User: The target is an HNH nuclease domain-containing protein from unclassified Acidobacteriota.

Target sequence: MHEWKIRSSPWYVRREVKKRDKGVCQSCGFDVVRAHREWRRARPPATDRAGRKRWRAARPLWEADHIVPVADGGGECGLDNYRLLCRACHLAVTTAWRASKKSNPAQREYRTA

Starting nanobody, numbered sequentially along the chain: QVQLVESGGGLVQAGDSLTLSCAASGRTYTLLLMGWFRQHPGKEREFVASINLLRGTPYYADSVKGRFTISRDDVKNMVYLQMNSLKPEDTAVYYCAAKIRAREVEDAELYDYWGQGTQVTVSS

Modelled complex:
């Protein structure tokens, strides 16, 4: 119980969700861990400025998505209220939720690591 | 909390068509997958079809591929199973099911919500 409260930080949640979900998007199956590793290995030389810009823009992103958003009563529900989503699937889910609620935006972002 | 309600079951003749409907209500925005399972008398539930609610990707069991079509209406939170060229072996109780994760689509044990089931009987 005590360790759980200490480890409820955004960084802990993000780490544990990635571990539990094995780095795989729970909607489309995209492997964000492998994609990030491959992206890192594909870094162009510093002399290729245009290539570096394209490379930075292609960084694979993912979210520890609240299944029920905090604004909807999903806060402090532990790891069961999270799922790993790639950026595209997370945006789609967030858009659908906002359409259902209007004017009540989700509060937390946990995707930066 | 999500509730699923099936409709459209009944008695038909071999070769007929039938459409099943599943209405989802409650926190439907949490769902990523909806689909259908069926249970023959004395057997375990078997996967029929499902659809990814974000991407629209359908999945079918081999036994129904080409005869059944799954579709959705995102506005009404409805999923439909169009069953064509029905055979006596399609006789079963059909269950609507839904998941908050769209992985392992054929594994009944991993579906989070279930309807009460609707009987489909195909006579020869």
């Amino acid at each position: 119980m005590h360790e759980w409260k200490i480890r409820s930080s955004p960084w802990y949640v993000r780490r544990e969700v990635k571990k539990r979900d094995k780095g795989v998007c729970q909607s489309c199956g995209f492997d964000v861990v492998r994609a990030h590793r491959e992206w890192r290995r594909a870094r162009p030389p510093a002399t290729d400025r245009a290539g570096r810009k394209r490379w930075r823009a292609a960084r694979p992103l993912w979210e520890a998505d609240h299944i029920v958003p905090v604004a909807d009563g999903g806060g402090e529900c532990g790891l069961d209220n999270y799922r790993l989503l790639c950026r595209a699937c997370h945006l789609a889910v967030t858009t659908a939720w906002r359409a259902s609620k209007k004017s009540n935006p989700a509060q937390r972002e946990y995707r930066t690591a | 909390q999500v509730q699923l309600v099936e409709s459209g079951g009944g008695l038909v003749q071999a070769g007929d068509s039938l459409t099943l409907s599943c209405a989802a209500s409650g926190r439907t925005y949490t769902l990523l997958l909806m689909g259908w399972f069926r249970q023959h008398p004395g057997k375990e539930r078997e996967f029929v079809a499902s659809i990814n609610l974000l991407r629209g990707t359908p999945y079918y069991a081999d036994s129904v591929k080409g005869r059944f079509t799954i579709s959705r209406d995102d506005v009404k939170n409805m999923v439909y199973l169009q069953m064509n060229s029905l055979k006596p072996e399609d006789t079963a109780v059909y269950y609507c099911a839904a998941k908050i994760r769209a992985r392992e689509v054929e594994d009944a044990e991993l579906y989070d919500y279930w309807g009460q089931g609707t009987q489909v009987t195909v006579s020869s």

Advisor: All structures and binding effects here are inferred by computation, not measured.

User: The first round is L54W in the nanobody's CDR2. What does it do?

Advisor: L54 rests against the target's helical residues A92 and V93. With tryptophan, computed binding goes down sharply. The nanobody has no reliable placement, so new contacts can't be read, but the double ring may be too bulky for this helix face.

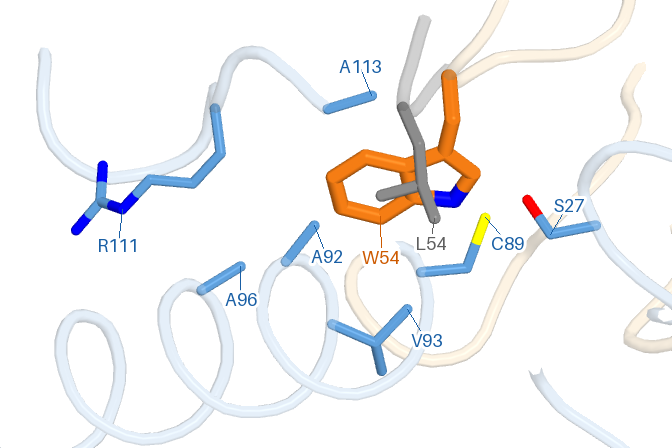
L54W near target A92 and V93, with the old side chain gray, the new one orange and target residues blue. In every panel, a dashed line is a polar contact in that particular model; the text follows the consensus of the predictions, so the two can differ.

User: What about Y29G in CDR1?

Advisor: Y29 lies against target P69 and W97 and hydrogen-bonds to D72. Computed binding goes far down, and the pose becomes uncertain. Glycine has neither ring nor hydroxyl, so it probably forfeits both kinds of contact.

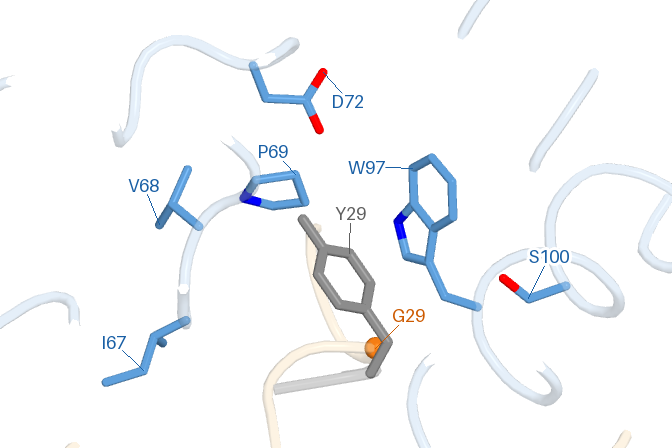
Y29G beside target P69, D72 and W97.

User: And Y29I+A102Y?

Advisor: Besides that same tyrosine, this replaces CDR3's A102, which touches target S27 and shares a backbone hydrogen bond with Q26. The pair sends computed binding steeply down, with no dependable pose. Isoleucine may be a poor substitute for the ring, or the new tyrosine may crowd the target loop; the effects can't be separated.

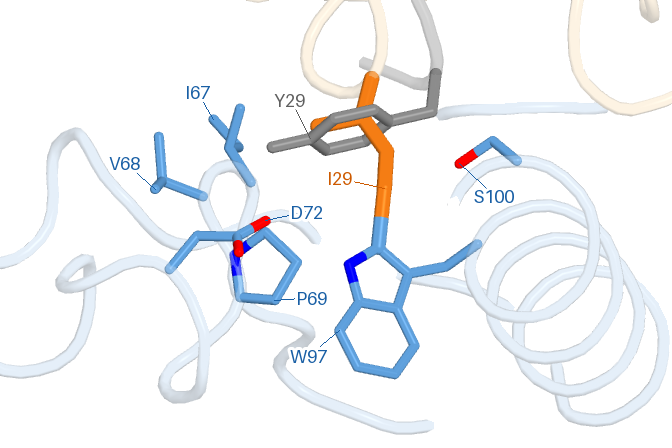
Y29I with target P69, D72 and W97.

User: How does D107L in CDR3 fare?

Advisor: D107 has no lasting contact with the target. Computed binding stays about level. Leucine makes no consistent contact either, which probably explains it. The starting nanobody remains the best design so far.

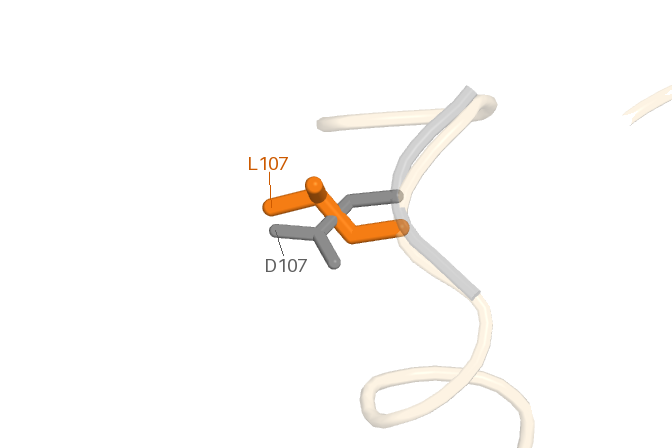
D107L, with no target residue close enough to draw.

User: What happens with R27F+T30G in CDR1?

Advisor: R27 touches target V68 and hydrogen-bonds to the backbone of D72. The nanobody's T30 meets target I67, and its backbone bonds to R83. Computed binding goes down heavily, leaving the placement unclear. Phenylalanine's side chain can't donate a hydrogen bond and glycine may loosen the loop, so either or both could be responsible.

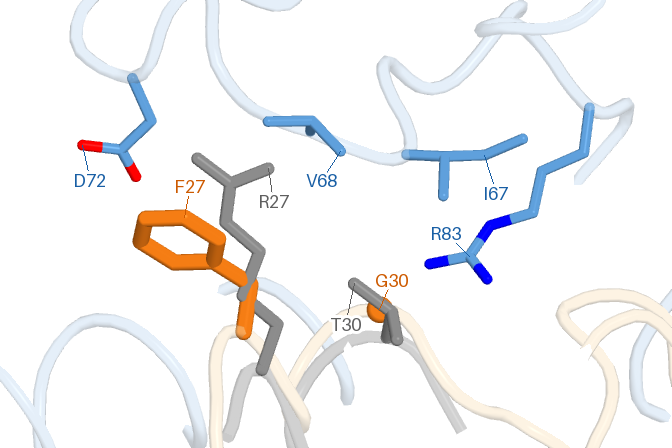
R27F+T30G among target I67, V68, D72 and R83.

User: What does R103S do in CDR3?

Advisor: R103 lies across target loop residues V24, Q26 and G29. Serine takes computed binding a long way down. No trustworthy pose emerges; a small polar side chain plausibly covers too little of this patch.

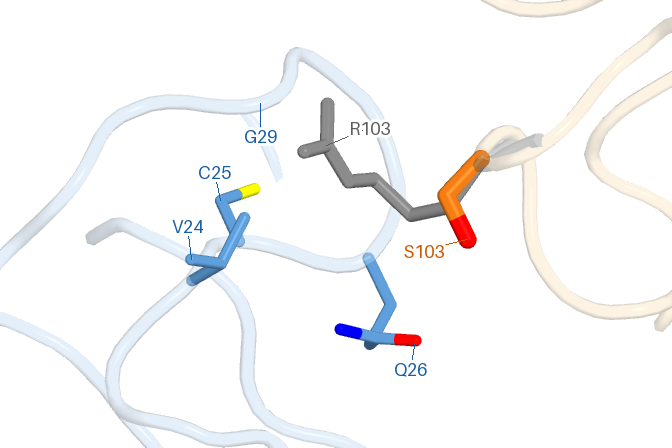
R103S by target V24, Q26 and G29.

User: What if L54E is tried?

Advisor: This again replaces the leucine against target A92 and V93. Computed binding goes down markedly, and the pose is unresolved. Charge is probably costly on this nonpolar surface. Together with L54W, that suggests a preference for a medium-sized hydrophobic residue.

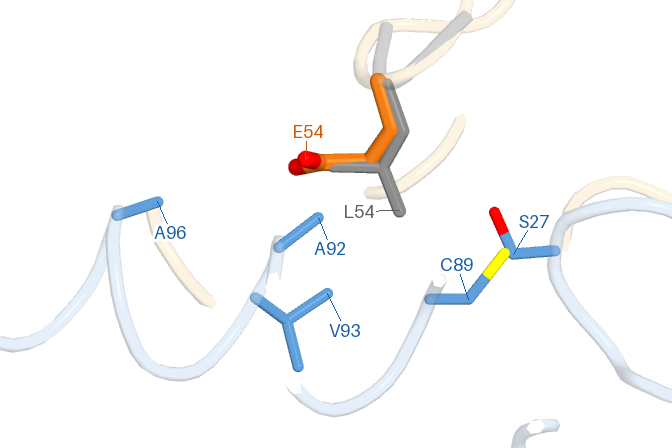
L54E facing target A92 and V93.

User: How about R103I+D107L?

Advisor: R103 covers target V24, Q26 and G29, while the nanobody's D107 has no regular partner. Computed binding goes up, making this the best design so far, and both edits carry forward. I103 touches only target Q26, which gains a hydrogen bond from the nanobody's R101, and L107 still doesn't engage. Since D107L alone changes little, R103I is the likelier cause. Unlike serine, isoleucine offers nonpolar bulk, and it may fit against Q26 more snugly than flexible arginine.

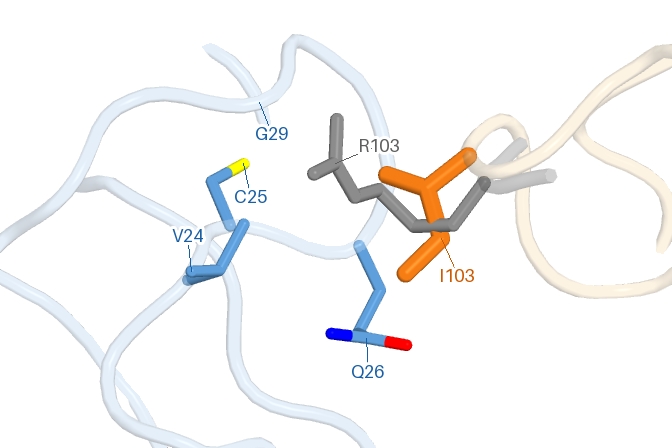
R103I alongside target V24, Q26 and G29.

User: On that design, what does L32G in CDR1 do?

Advisor: L32 nestles against target S27 and R83. Without its side chain, computed binding goes down sharply. The pose is uncertain, but glycine likely leaves a gap between the proteins.

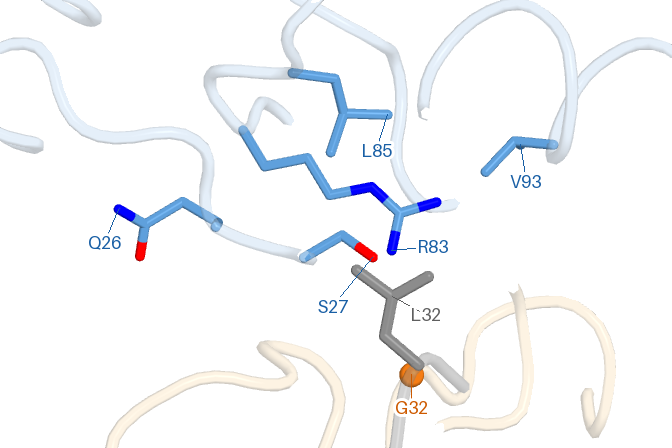
L32G near target S27 and R83.

User: And L32Y+I100V?

Advisor: L32 contacts target S27 and R83, while CDR3's I100 leans on target I67 and hydrogen-bonds through its backbone to R83. Computed binding goes far down, with no clear placement. Tyrosine might overfill its space, or valine might underfill its own; this round can't tell which.

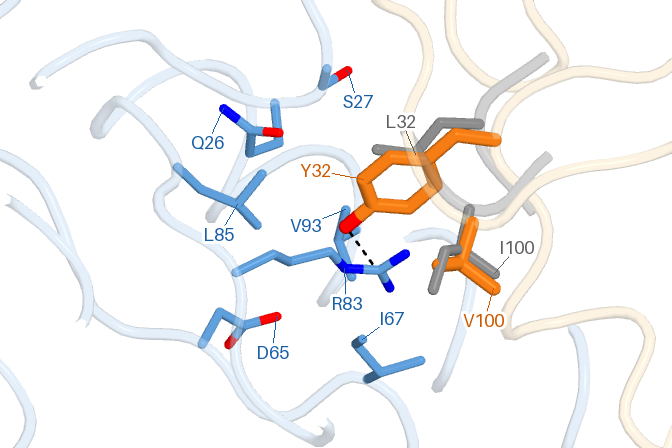
L32Y+I100V with target S27, I67 and R83.

User: What comes of N52D in CDR2?

Advisor: N52 hydrogen-bonds to the backbone of target S27. With aspartate, computed binding goes up, and the edit joins the best design so far. D52 only grazes S27, but the nanobody's R55 now hydrogen-bonds to that serine. The negative charge may help orient R55, trading a direct contact for a neighbour's.

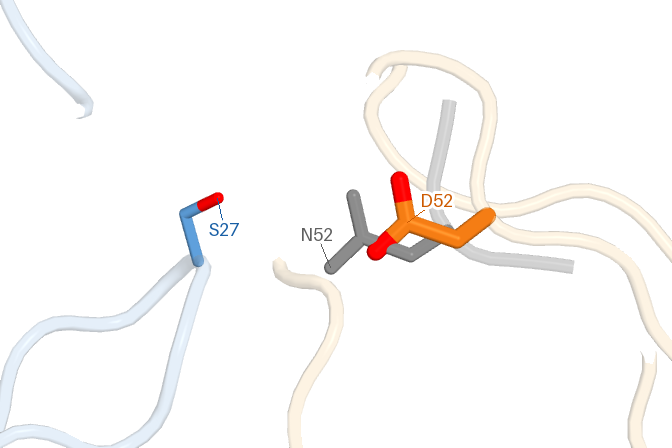
N52D next to target S27.

User: What about R55L, then?

Advisor: R55 has that bond to target S27 and also touches C28. The edit brings computed binding down a great deal. Leucine makes no persistent contact, probably because it lacks arginine's reach and hydrogen-bond donors.

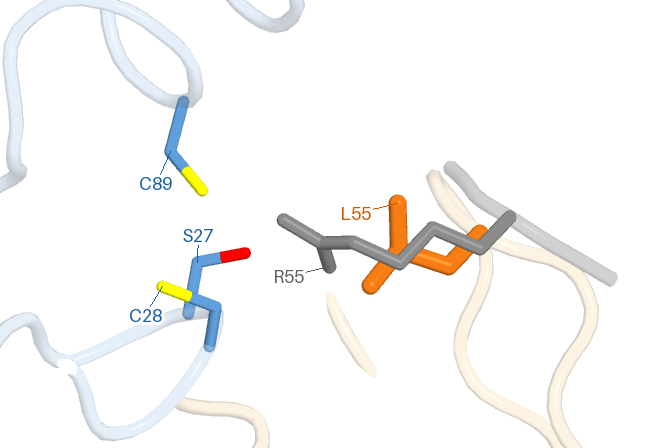
R55L near target S27 and C28.

User: How does L32T fare?

Advisor: L32 still sits against target S27 and R83. Computed binding goes steeply down, and no reliable pose remains. Threonine is shorter and more polar, so, like glycine, it probably fails to fill the space.

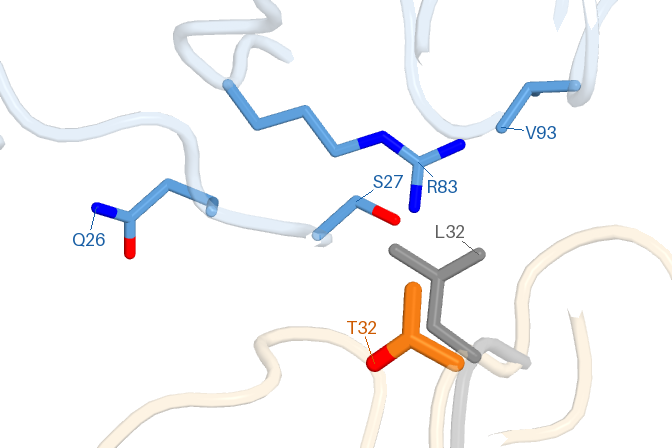
L32T beside target S27 and R83.

User: What does Y29W do?

Advisor: Y29 engages target P69 and W97 and bonds to D72. Computed binding goes down by a wide margin. Tryptophan keeps the W97 contact but loses P69 and the hydrogen bond. Consistent with the glycine and isoleucine rounds, the site seems to favor tyrosine's particular combination of ring and hydroxyl.

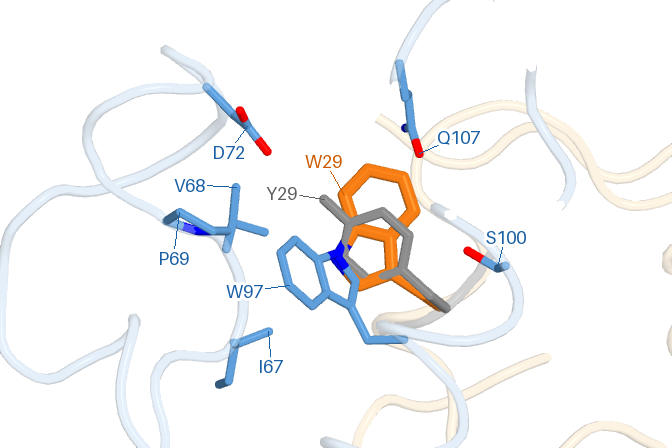
Y29W among target P69, D72 and W97.

User: And R101F in CDR3?

Advisor: R101 lies against target Q26 and hydrogen-bonds to it and to the backbone of Y82, though it is near the target's similarly charged R20. Computed binding goes down severely, leaving the pose in doubt. Losing the hydrogen bonds probably outweighs any relief from charge repulsion.

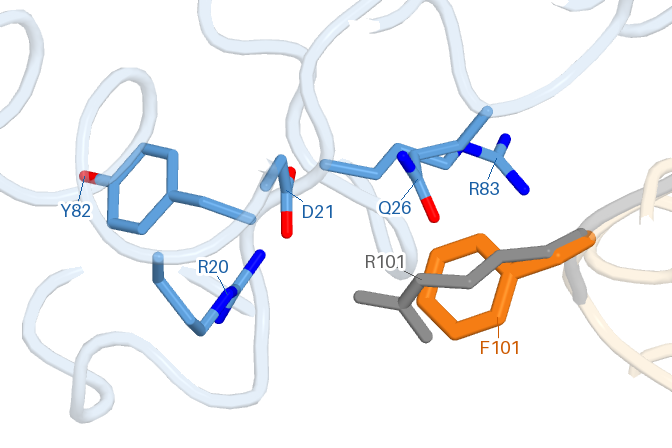
R101F with target R20, Q26 and Y82.

User: What happens with I100H?

Advisor: I100 contacts target I67, with a backbone hydrogen bond to R83. Histidine moves computed binding up and is carried into the best design so far. It keeps both contacts, while the nanobody's T30 gains contact with target V68 and its R55 loses contact with target C28. The loops may settle a little differently, but the contacts don't clearly explain the gain.

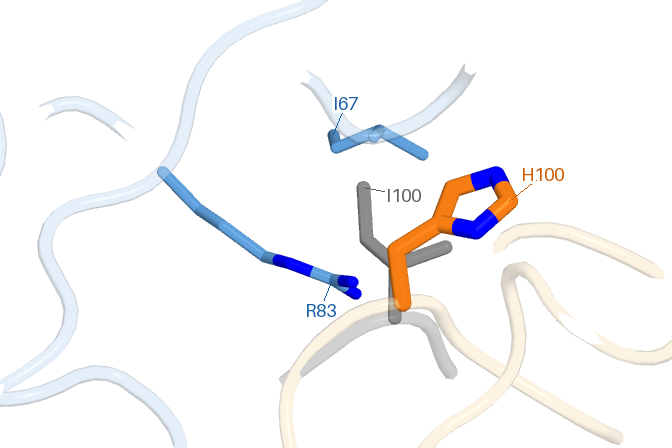
I100H by target I67 and R83.

User: How about R27K?

Advisor: R27 touches target V68 and bonds to the backbone of D72. Computed binding is essentially unchanged, so arginine stays. Lysine makes the same contacts, suggesting that either long, positively charged donor serves.

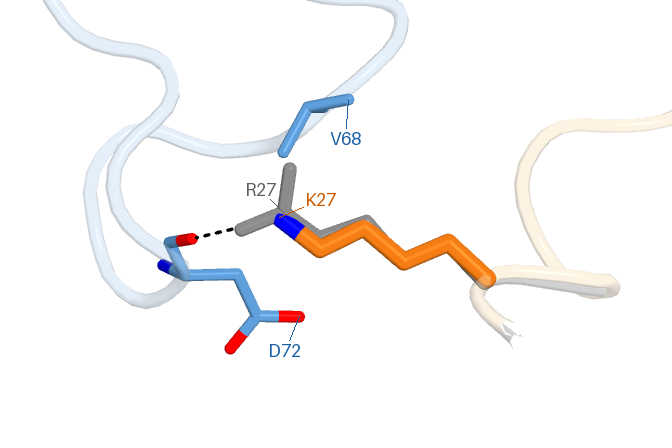
R27K beside target V68 and D72.

User: Which design is best overall?

Advisor: It is the one carrying N52D+I100H+R103I+D107L. Computed binding goes far up from the start, and the interface is predicted with confidence.

Final sequence: QVQLVESGGGLVQAGDSLTLSCAASGRTYTLLLMGWFRQHPGKEREFVASIDLLRGTPYYADSVKGRFTISRDDVKNMVYLQMNSLKPEDTAVYYCAAKHRAIEVELAELYDYWGQGTQVTVSS

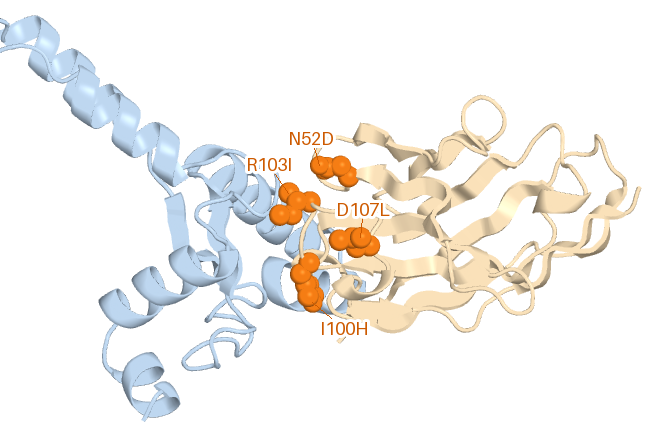
The whole final complex, with the target pale blue, the nanobody pale orange and side chains that differ from the start as orange spheres.

User: What does this target want from a binder?

Advisor: In CDR1, the predictions favor tyrosine at 29 against target P69, D72 and W97, and leucine at 32 against target S27 and R83. Arginine or lysine suits position 27. Threonine at 30 meets target I67 and V68, though its contribution is never isolated.

In CDR2, they favor leucine at 54 on the target's A92 and V93, and aspartate at 52 together with arginine at 55, which bonds to target S27.

In CDR3, they favor histidine at 100 beside target I67, with a hydrogen-bonding arginine at 101 and probably isoleucine at 103 around target Q26. Alanine at 102 pairs with that glutamine's backbone, while position 107 appears to matter little.

The predictions argue against shrinking 32 or 103 to a small residue, putting a bulky ring or negative charge at 54, and trading the hydrogen-bonding side chains at 29, 55 or 101 for largely nonpolar ones.